Mutations in a nanobody designed against PaREP6

The target is PaREP6 from the TACK group, possibly a single domain of it: MEKWKKLEEEAREIRRSEADWNFIESQPPKIRAALKFYVETGDLYVASRIADMSIEEFNDLRKRAGIPNVC

The starting binder is a 117-residue nanobody: QVQLQESGGGLVQAGGSLRLSCKASGIIFSLLLMTWYRQAPGKERELVALIDSKGRSLTVDSVKGRFTISRDNVQNTVYLEMNNLKPEDTAVYYCNAFDLVNNRDYWGQGTQVTVSS

Modelled complex:
Amino acid sequence: MEKWKKLEEEAREIRRSEADWNFIESQPPKIRAALKFYVETGDLYVASRIADMSIEEFNDLRKRAGIPNVC
Amino acid sequence: QVQLQESGGGLVQAGGSLRLSCKASGIIFSLLLMTWYRQAPGKERELVALIDSKGRSLTVDSVKGRFTISRDNVQNTVYLEMNNLKPEDTAVYYCNAFDLVNNRDYWGQGTQVTVSS
Repeated sequence: MEKWKKLEEEAREIRRSEADWNFIESQPPKIRAALKFYVETGDLYVASRIADMSIEEFNDLRKRAGIPNVC
Repeated sequence: QVQLQESGGGLVQAGGSLRLSCKASGIIFSLLLMTWYRQAPGKERELVALIDSKGRSLTVDSVKGRFTISRDNVQNTVYLEMNNLKPEDTAVYYCNAFDLVNNRDYWGQGTQVTVSS
């Protein structure tokens, strides 16, 4: 088993389990998609572009959504 | 000149399938974030699915398990495979390409999908 894939899967599960899904599901469709993409990938840059935000703005949004910064 | 050309729409019975294509020209495809949107009459345009340059993808909950997005970087084309279609999937489907380097997006003209009961 490739160790890096297992670590990525564990990080994804942590993001999934700790995320505030009520907050995420209440967001407008584009923002909701960006947050879900971040939960699945941990990629702050691409997620920020989906949301049409700066990396700084999206990082604040991530925090409000309760999603830990684990990659 | 950047152009996105959607194709593959049409009239289909409920439960049927369609495969939409969006071919990009006039732009370097390698860093594009490709997204499918749809807009039903009287409603706002909504995201359906996206796929980034690394092939990481997402579909919205309403179509999860029925729609699949994929990309072909050789043909500069993104696909939306739509299965088990429902009347509520009736809409104009738009392709969007977002250039992550230049922070610009481009839109196709759309392709109509009509699902009859």

Residues are numbered sequentially along each chain, not by an antibody scheme. The target site is largely helical, with nonpolar and aromatic residues (A33, F37, Y45, V46, I50) among polar and charged ones (E25, K30, K36, T41, R49, and D43 in a loop). The binder initially meets it through CDR2, CDR3 and framework residue D61. All structures and effects described here are model predictions, plausible but untested by experiment. Each round is compared with the current lead, at first the starting design.

Round 1 tests D52G in CDR2, where the aspartate only grazes target F37 and V46. Computed binding goes down sharply, and the model cannot place the variant reliably. Such light contacts do not explain the loss; the aspartate may help shape a loop that glycine leaves too flexible.

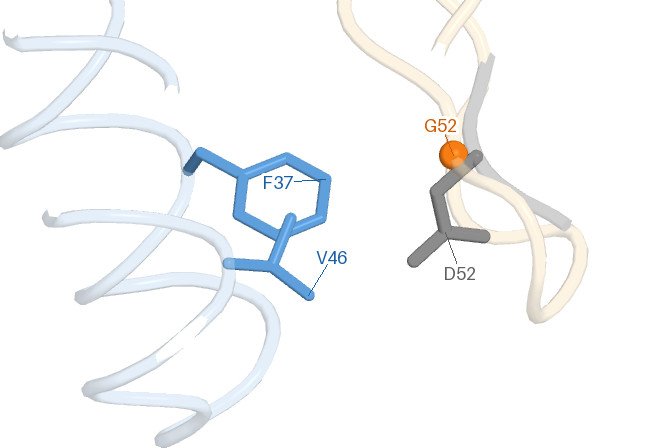
D52G laid onto the earlier design's pose near target F37 and V46, with the old side chain gray, the new residue orange and the target blue. The close-ups each come from a single predicted structure, whose polar contacts are dashed; the text goes by what most predictions agree on, which may be fewer bonds.

Round 2 introduces L58Y, replacing a CDR2 leucine that rests on target A33 and F37. Computed binding goes up by a large margin, and the variant becomes the current lead. The tyrosine lies against A33 and K36, while binder D52 settles onto F37. A broad ring probably covers the small alanine and the hydrocarbon stem of the lysine better than leucine does.

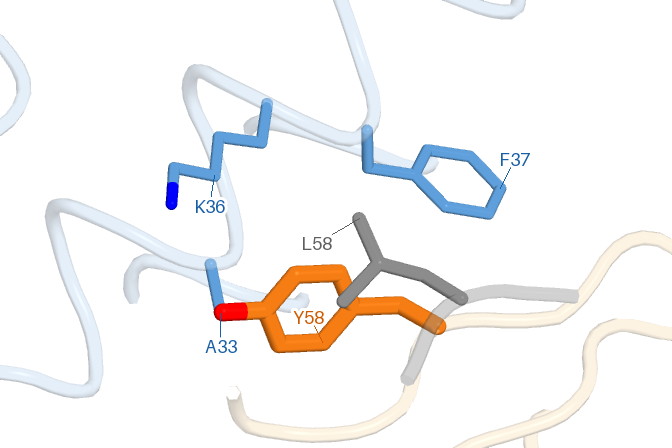
L58Y with target A33, K36 and F37.

Round 3 combines L50V, F98L and L100I. Binder L50 touches target F37 and I50; in CDR3, F98 and L100 lie against R49, and L100 also contacts Y45 and makes a backbone hydrogen bond with it. The result is a large drop in computed binding. V50 and L98 keep their partners, but I100 loses R49, and binder D52 comes close to the like charge of target D43. Either change could contribute, though no single mutation can be blamed.

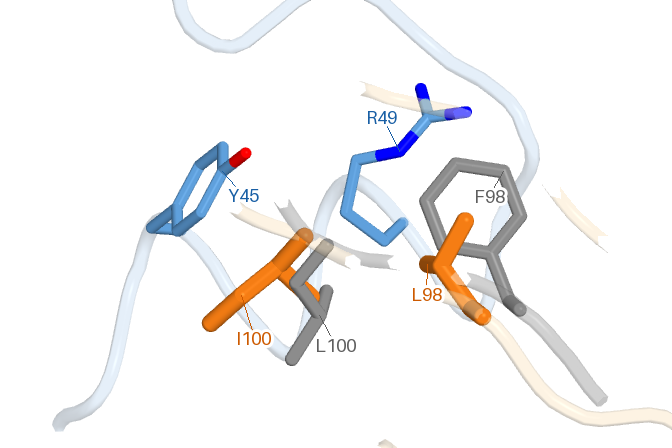
L100I and F98L with target Y45 and R49.

Round 4 brings I28S and S30D in CDR1 together with S53Q in CDR2. None of the original residues has a steady target contact. Computed binding goes up, and all three are carried forward. Positions 28 and 30 remain out of contact, Q53 brushes target V46, and binder D52 now packs against V46. Better coverage of that valine may help, but the contacts explain little and the credit belongs to the set.

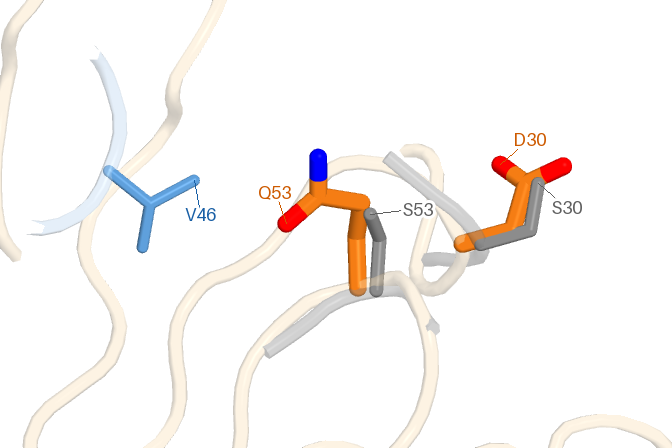
S53Q and S30D with target V46.

Round 5 makes L50Y, at the leucine against target F37 and I50. Computed binding falls steeply. The tyrosine keeps both contacts and hydrogen bonds to the backbone of target A33, while binder D61 gains a salt bridge with R32. However, D52 leaves V46, and L100 moves from R49 to V46. Accommodating the tyrosine apparently shifts the binder at a cost the new bonds do not repay.

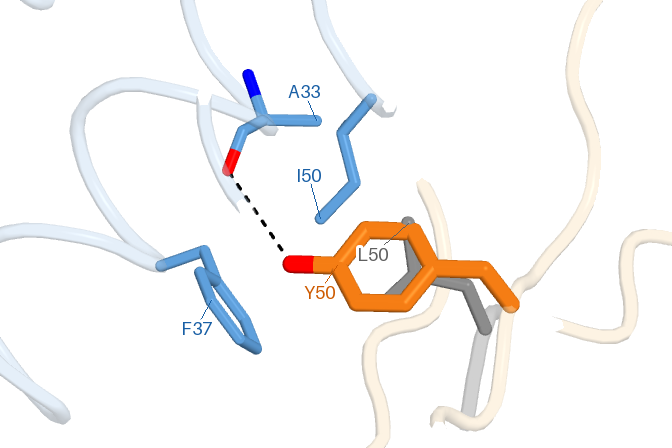
L50Y with target A33, F37 and I50.

In round 6, Y58R replaces the ring lying on target A33 and K36. Computed binding goes far down, with no dependable pose. Arginine would remove the aromatic surface and put a positive charge beside K36, both plausible penalties.

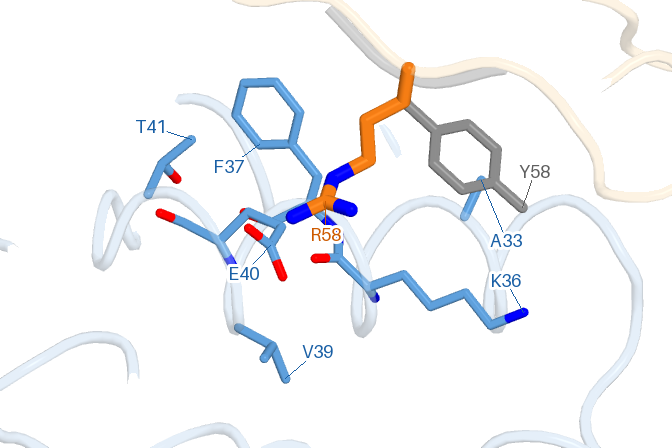
Y58R laid onto the earlier design's pose, with target A33, K36, F37, V39, E40 and T41.

Round 7 tests F98L alone, at the phenylalanine against target R49. Computed binding rises, giving a new current lead. Leucine keeps the contact, and binder N103 now both packs against R49 and hydrogen bonds to it. The smaller side chain may let the arginine fit more closely against CDR3. This also suggests that the loss in round 3 came from the other mutations or from their combination.

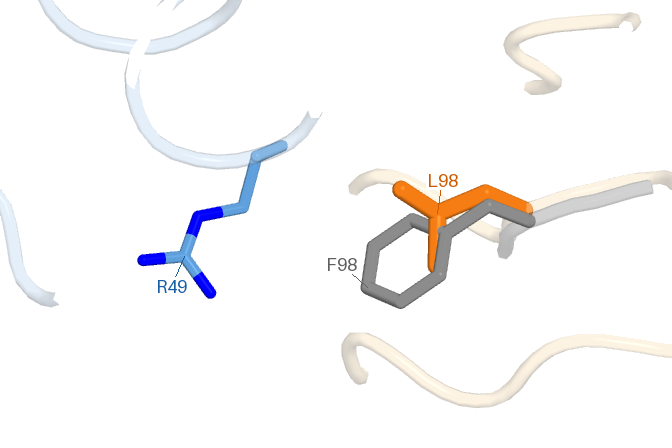
F98L with target R49.

Round 8 introduces R56W. This CDR2 arginine lies across target F37, T41 and D43 and forms a salt bridge with D43. A large decrease in computed binding follows. The tryptophan reaches K36, F37, E40 and T41, and binder L100 picks up V46, but D43 loses its partner. Added bulk appears to be a poor substitute for that charge pair.

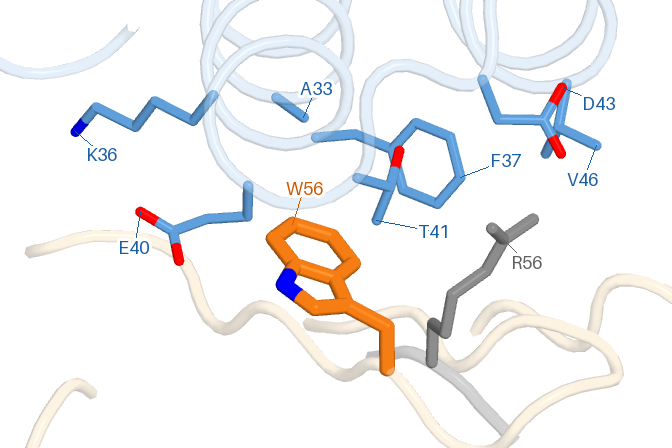
R56W with target A33, K36, F37, E40, T41, D43 and V46.

Round 9 makes L98I, exchanging the leucine on target R49 for its isomer. Computed binding stays about level, and the lead keeps leucine. Isoleucine only skims R49, and the hydrogen bond from binder N103 disappears. That bond is therefore unlikely to be the whole benefit of F98L; a medium-sized aliphatic residue at position 98 may matter more.

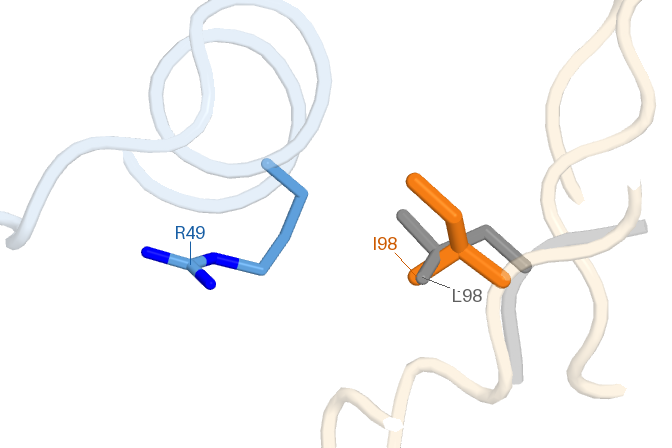
L98I with target R49.

Round 10 tests D52N, at the aspartate that touches target F37 in the current lead. Computed binding drops greatly, and no pose is convincing. Asparagine has nearly the same shape but no charge. Since glycine fares similarly, the carboxylate itself seems important, perhaps for organizing CDR2, though the target contacts do not show why.

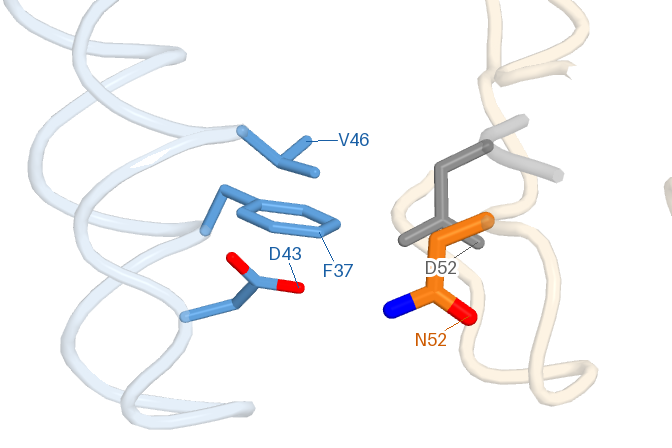
D52N with target F37, D43 and V46.

Round 11 combines Y58F, L98Y and N103Y. Binder Y58 covers target A33 and K36, while L98 and N103 both meet R49, the latter with a hydrogen bond. Computed binding is much lower, and the complex has no reliable arrangement. Two new rings might crowd R49, and position 58 loses its hydroxyl, but these effects cannot be separated.

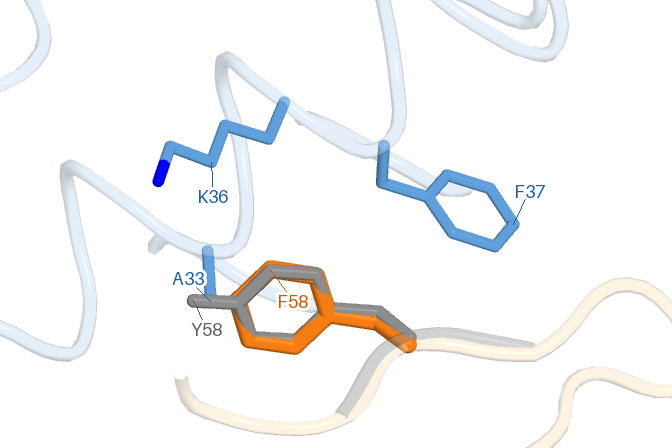
Y58F laid onto the earlier design's pose, with target A33, K36 and F37.

Round 12 applies R56K, Y58N and L98H to the residues that respectively pair with target D43, cover A33 and K36, and touch R49. Computed binding goes down heavily, leaving the binder's placement uncertain. Lysine preserves the charge but lacks arginine's flat end group, and the other two mutations make packing residues more polar. Any of them could be responsible.

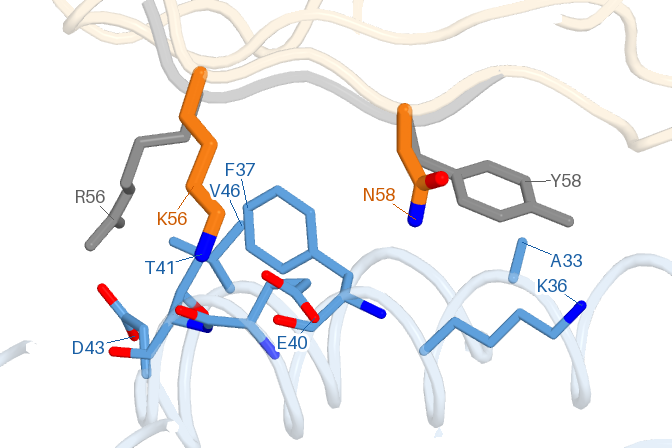
R56K and Y58N laid onto the earlier design's pose, with target A33, K36, F37, E40, T41, D43 and V46.

Round 13 joins L33F, Y58F and N103D. Binder L33, in CDR1, touches target I50; Y58 lies on A33 and K36, and N103 bonds to R49. The loss in computed binding is large, and the model settles on no clear pose. Y58F is shared with round 11, which casts suspicion on removing the hydroxyl, but neither round isolates it, and F33 might simply be too bulky.

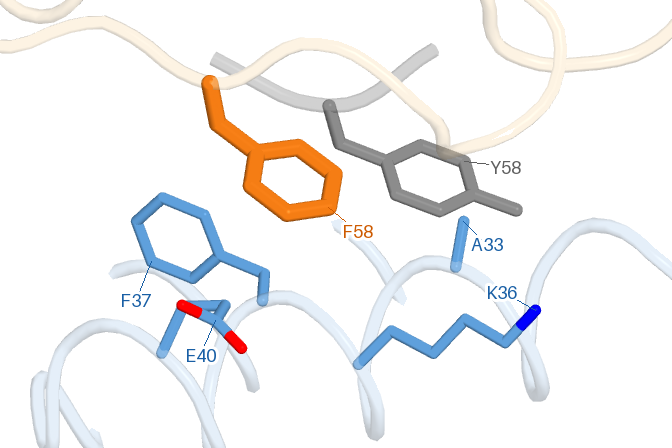
Y58F with target A33, K36, F37 and E40.

In round 14, L50W replaces the leucine contacting target F37 and I50. Computed binding declines sharply, without a trustworthy pose. The double ring is probably too large for the space beside these two residues.

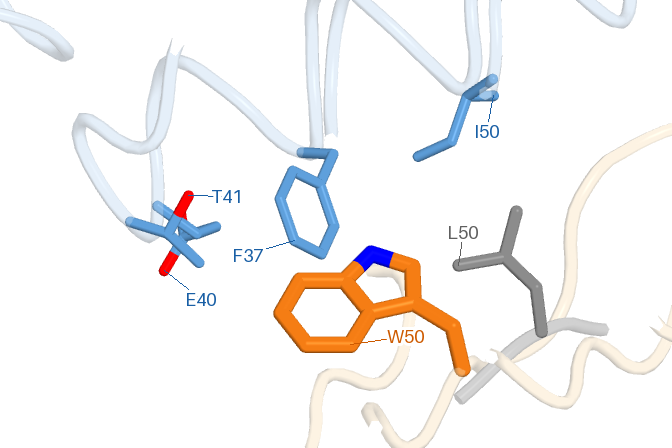
L50W with target F37, E40, T41 and I50.

Round 15 tries L50F at the same contact with target F37 and I50. Computed binding is essentially unchanged, so leucine stays. Phenylalanine keeps both partners and also reaches A33. A plain ring evidently fits, which suggests that the trouble with tyrosine is the length or polarity added by its hydroxyl.

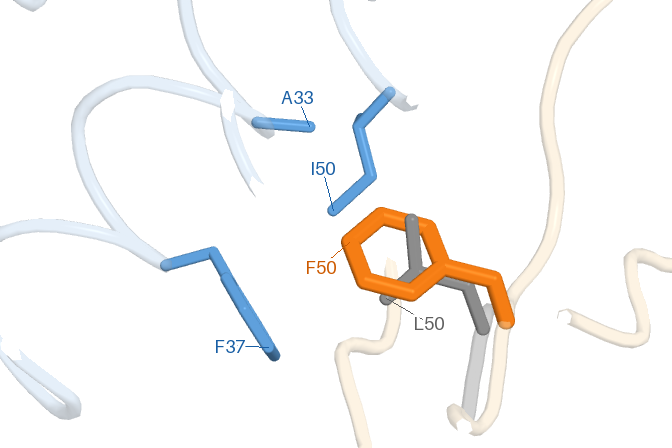
L50F with target A33, F37 and I50.

Round 16 tests L33N, at the CDR1 leucine against target I50. Computed binding goes down a long way, and the pose becomes uncertain. An amide of similar size is a poor partner for isoleucine, so this small contact probably depends on being nonpolar.

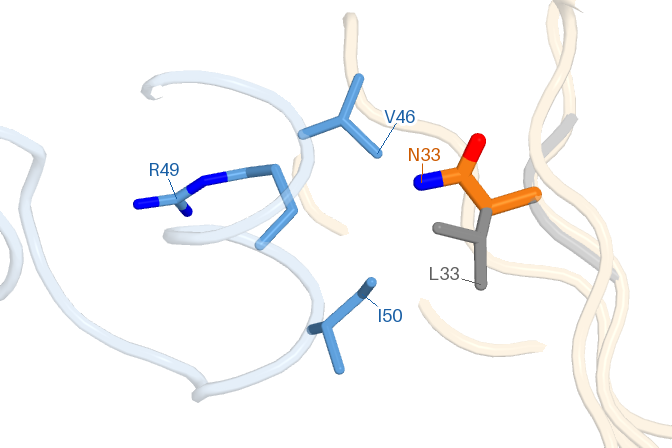
L33N laid onto the earlier design's pose, with target V46, R49 and I50.

Round 17 combines R56S, L98Q and N103D. Binder R56 spans target F37, T41 and D43, while L98 and N103 engage R49. Computed binding goes down, and the current lead stands. S56 retains only F37 and Q98 hardly reaches R49, but D103 forms a salt bridge with R49 and binder K54 takes over the pairing with D43. These charge pairs may partly offset the lost packing, although the individual contributions are unknown.

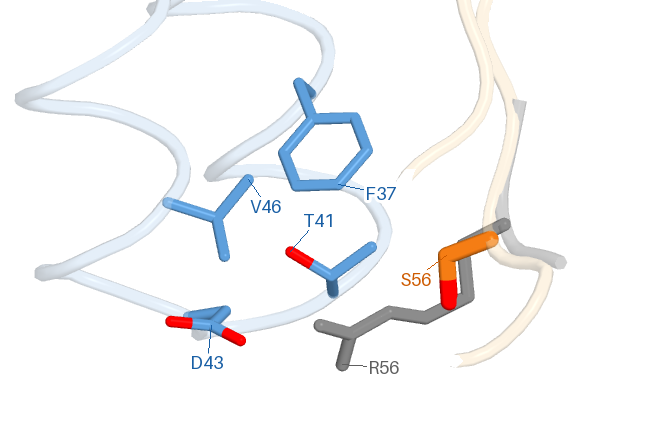
R56S with target F37, T41, D43 and V46.

The best design overall is the one from round 7, carrying I28S, S30D, S53Q, L58Y and F98L. Its computed binding is far above that of the start, and its interface is predicted with confidence.

Its sequence is: QVQLQESGGGLVQAGGSLRLSCKASGISFDLLLMTWYRQAPGKERELVALIDQKGRSYTVDSVKGRFTISRDNVQNTVYLEMNNLKPEDTAVYYCNALDLVNNRDYWGQGTQVTVSS

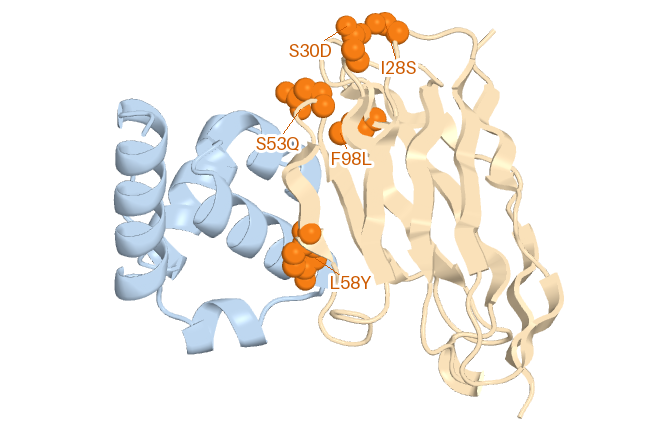
The whole final complex, with the target pale blue, the binder pale orange and side chains that differ from the start as orange spheres.

The predictions favor a binder that covers target F37 and I50 with well-fitted nonpolar side chains: leucine at binder position 33, and leucine or phenylalanine at 50. Around this patch they favor tyrosine at 58 over A33 and K36, arginine at 56 paired with D43, and aspartate at 52 beside F37. Target R49 is best met by leucine or isoleucine at 98. Binder L100, with its backbone hydrogen bond to Y45, and N103 complete that side, but are changed only in combinations. Framework D61 pairs with K36 despite lying near the like-charged E25, and is never varied.

The model disfavors tyrosine or tryptophan at 50, asparagine at 33, glycine or asparagine at 52, tryptophan at 56 and arginine at 58. Extra bulk or an added polar bond does not by itself raise predicted binding, which appears to depend on preserving the fit across both the F37 patch and R49.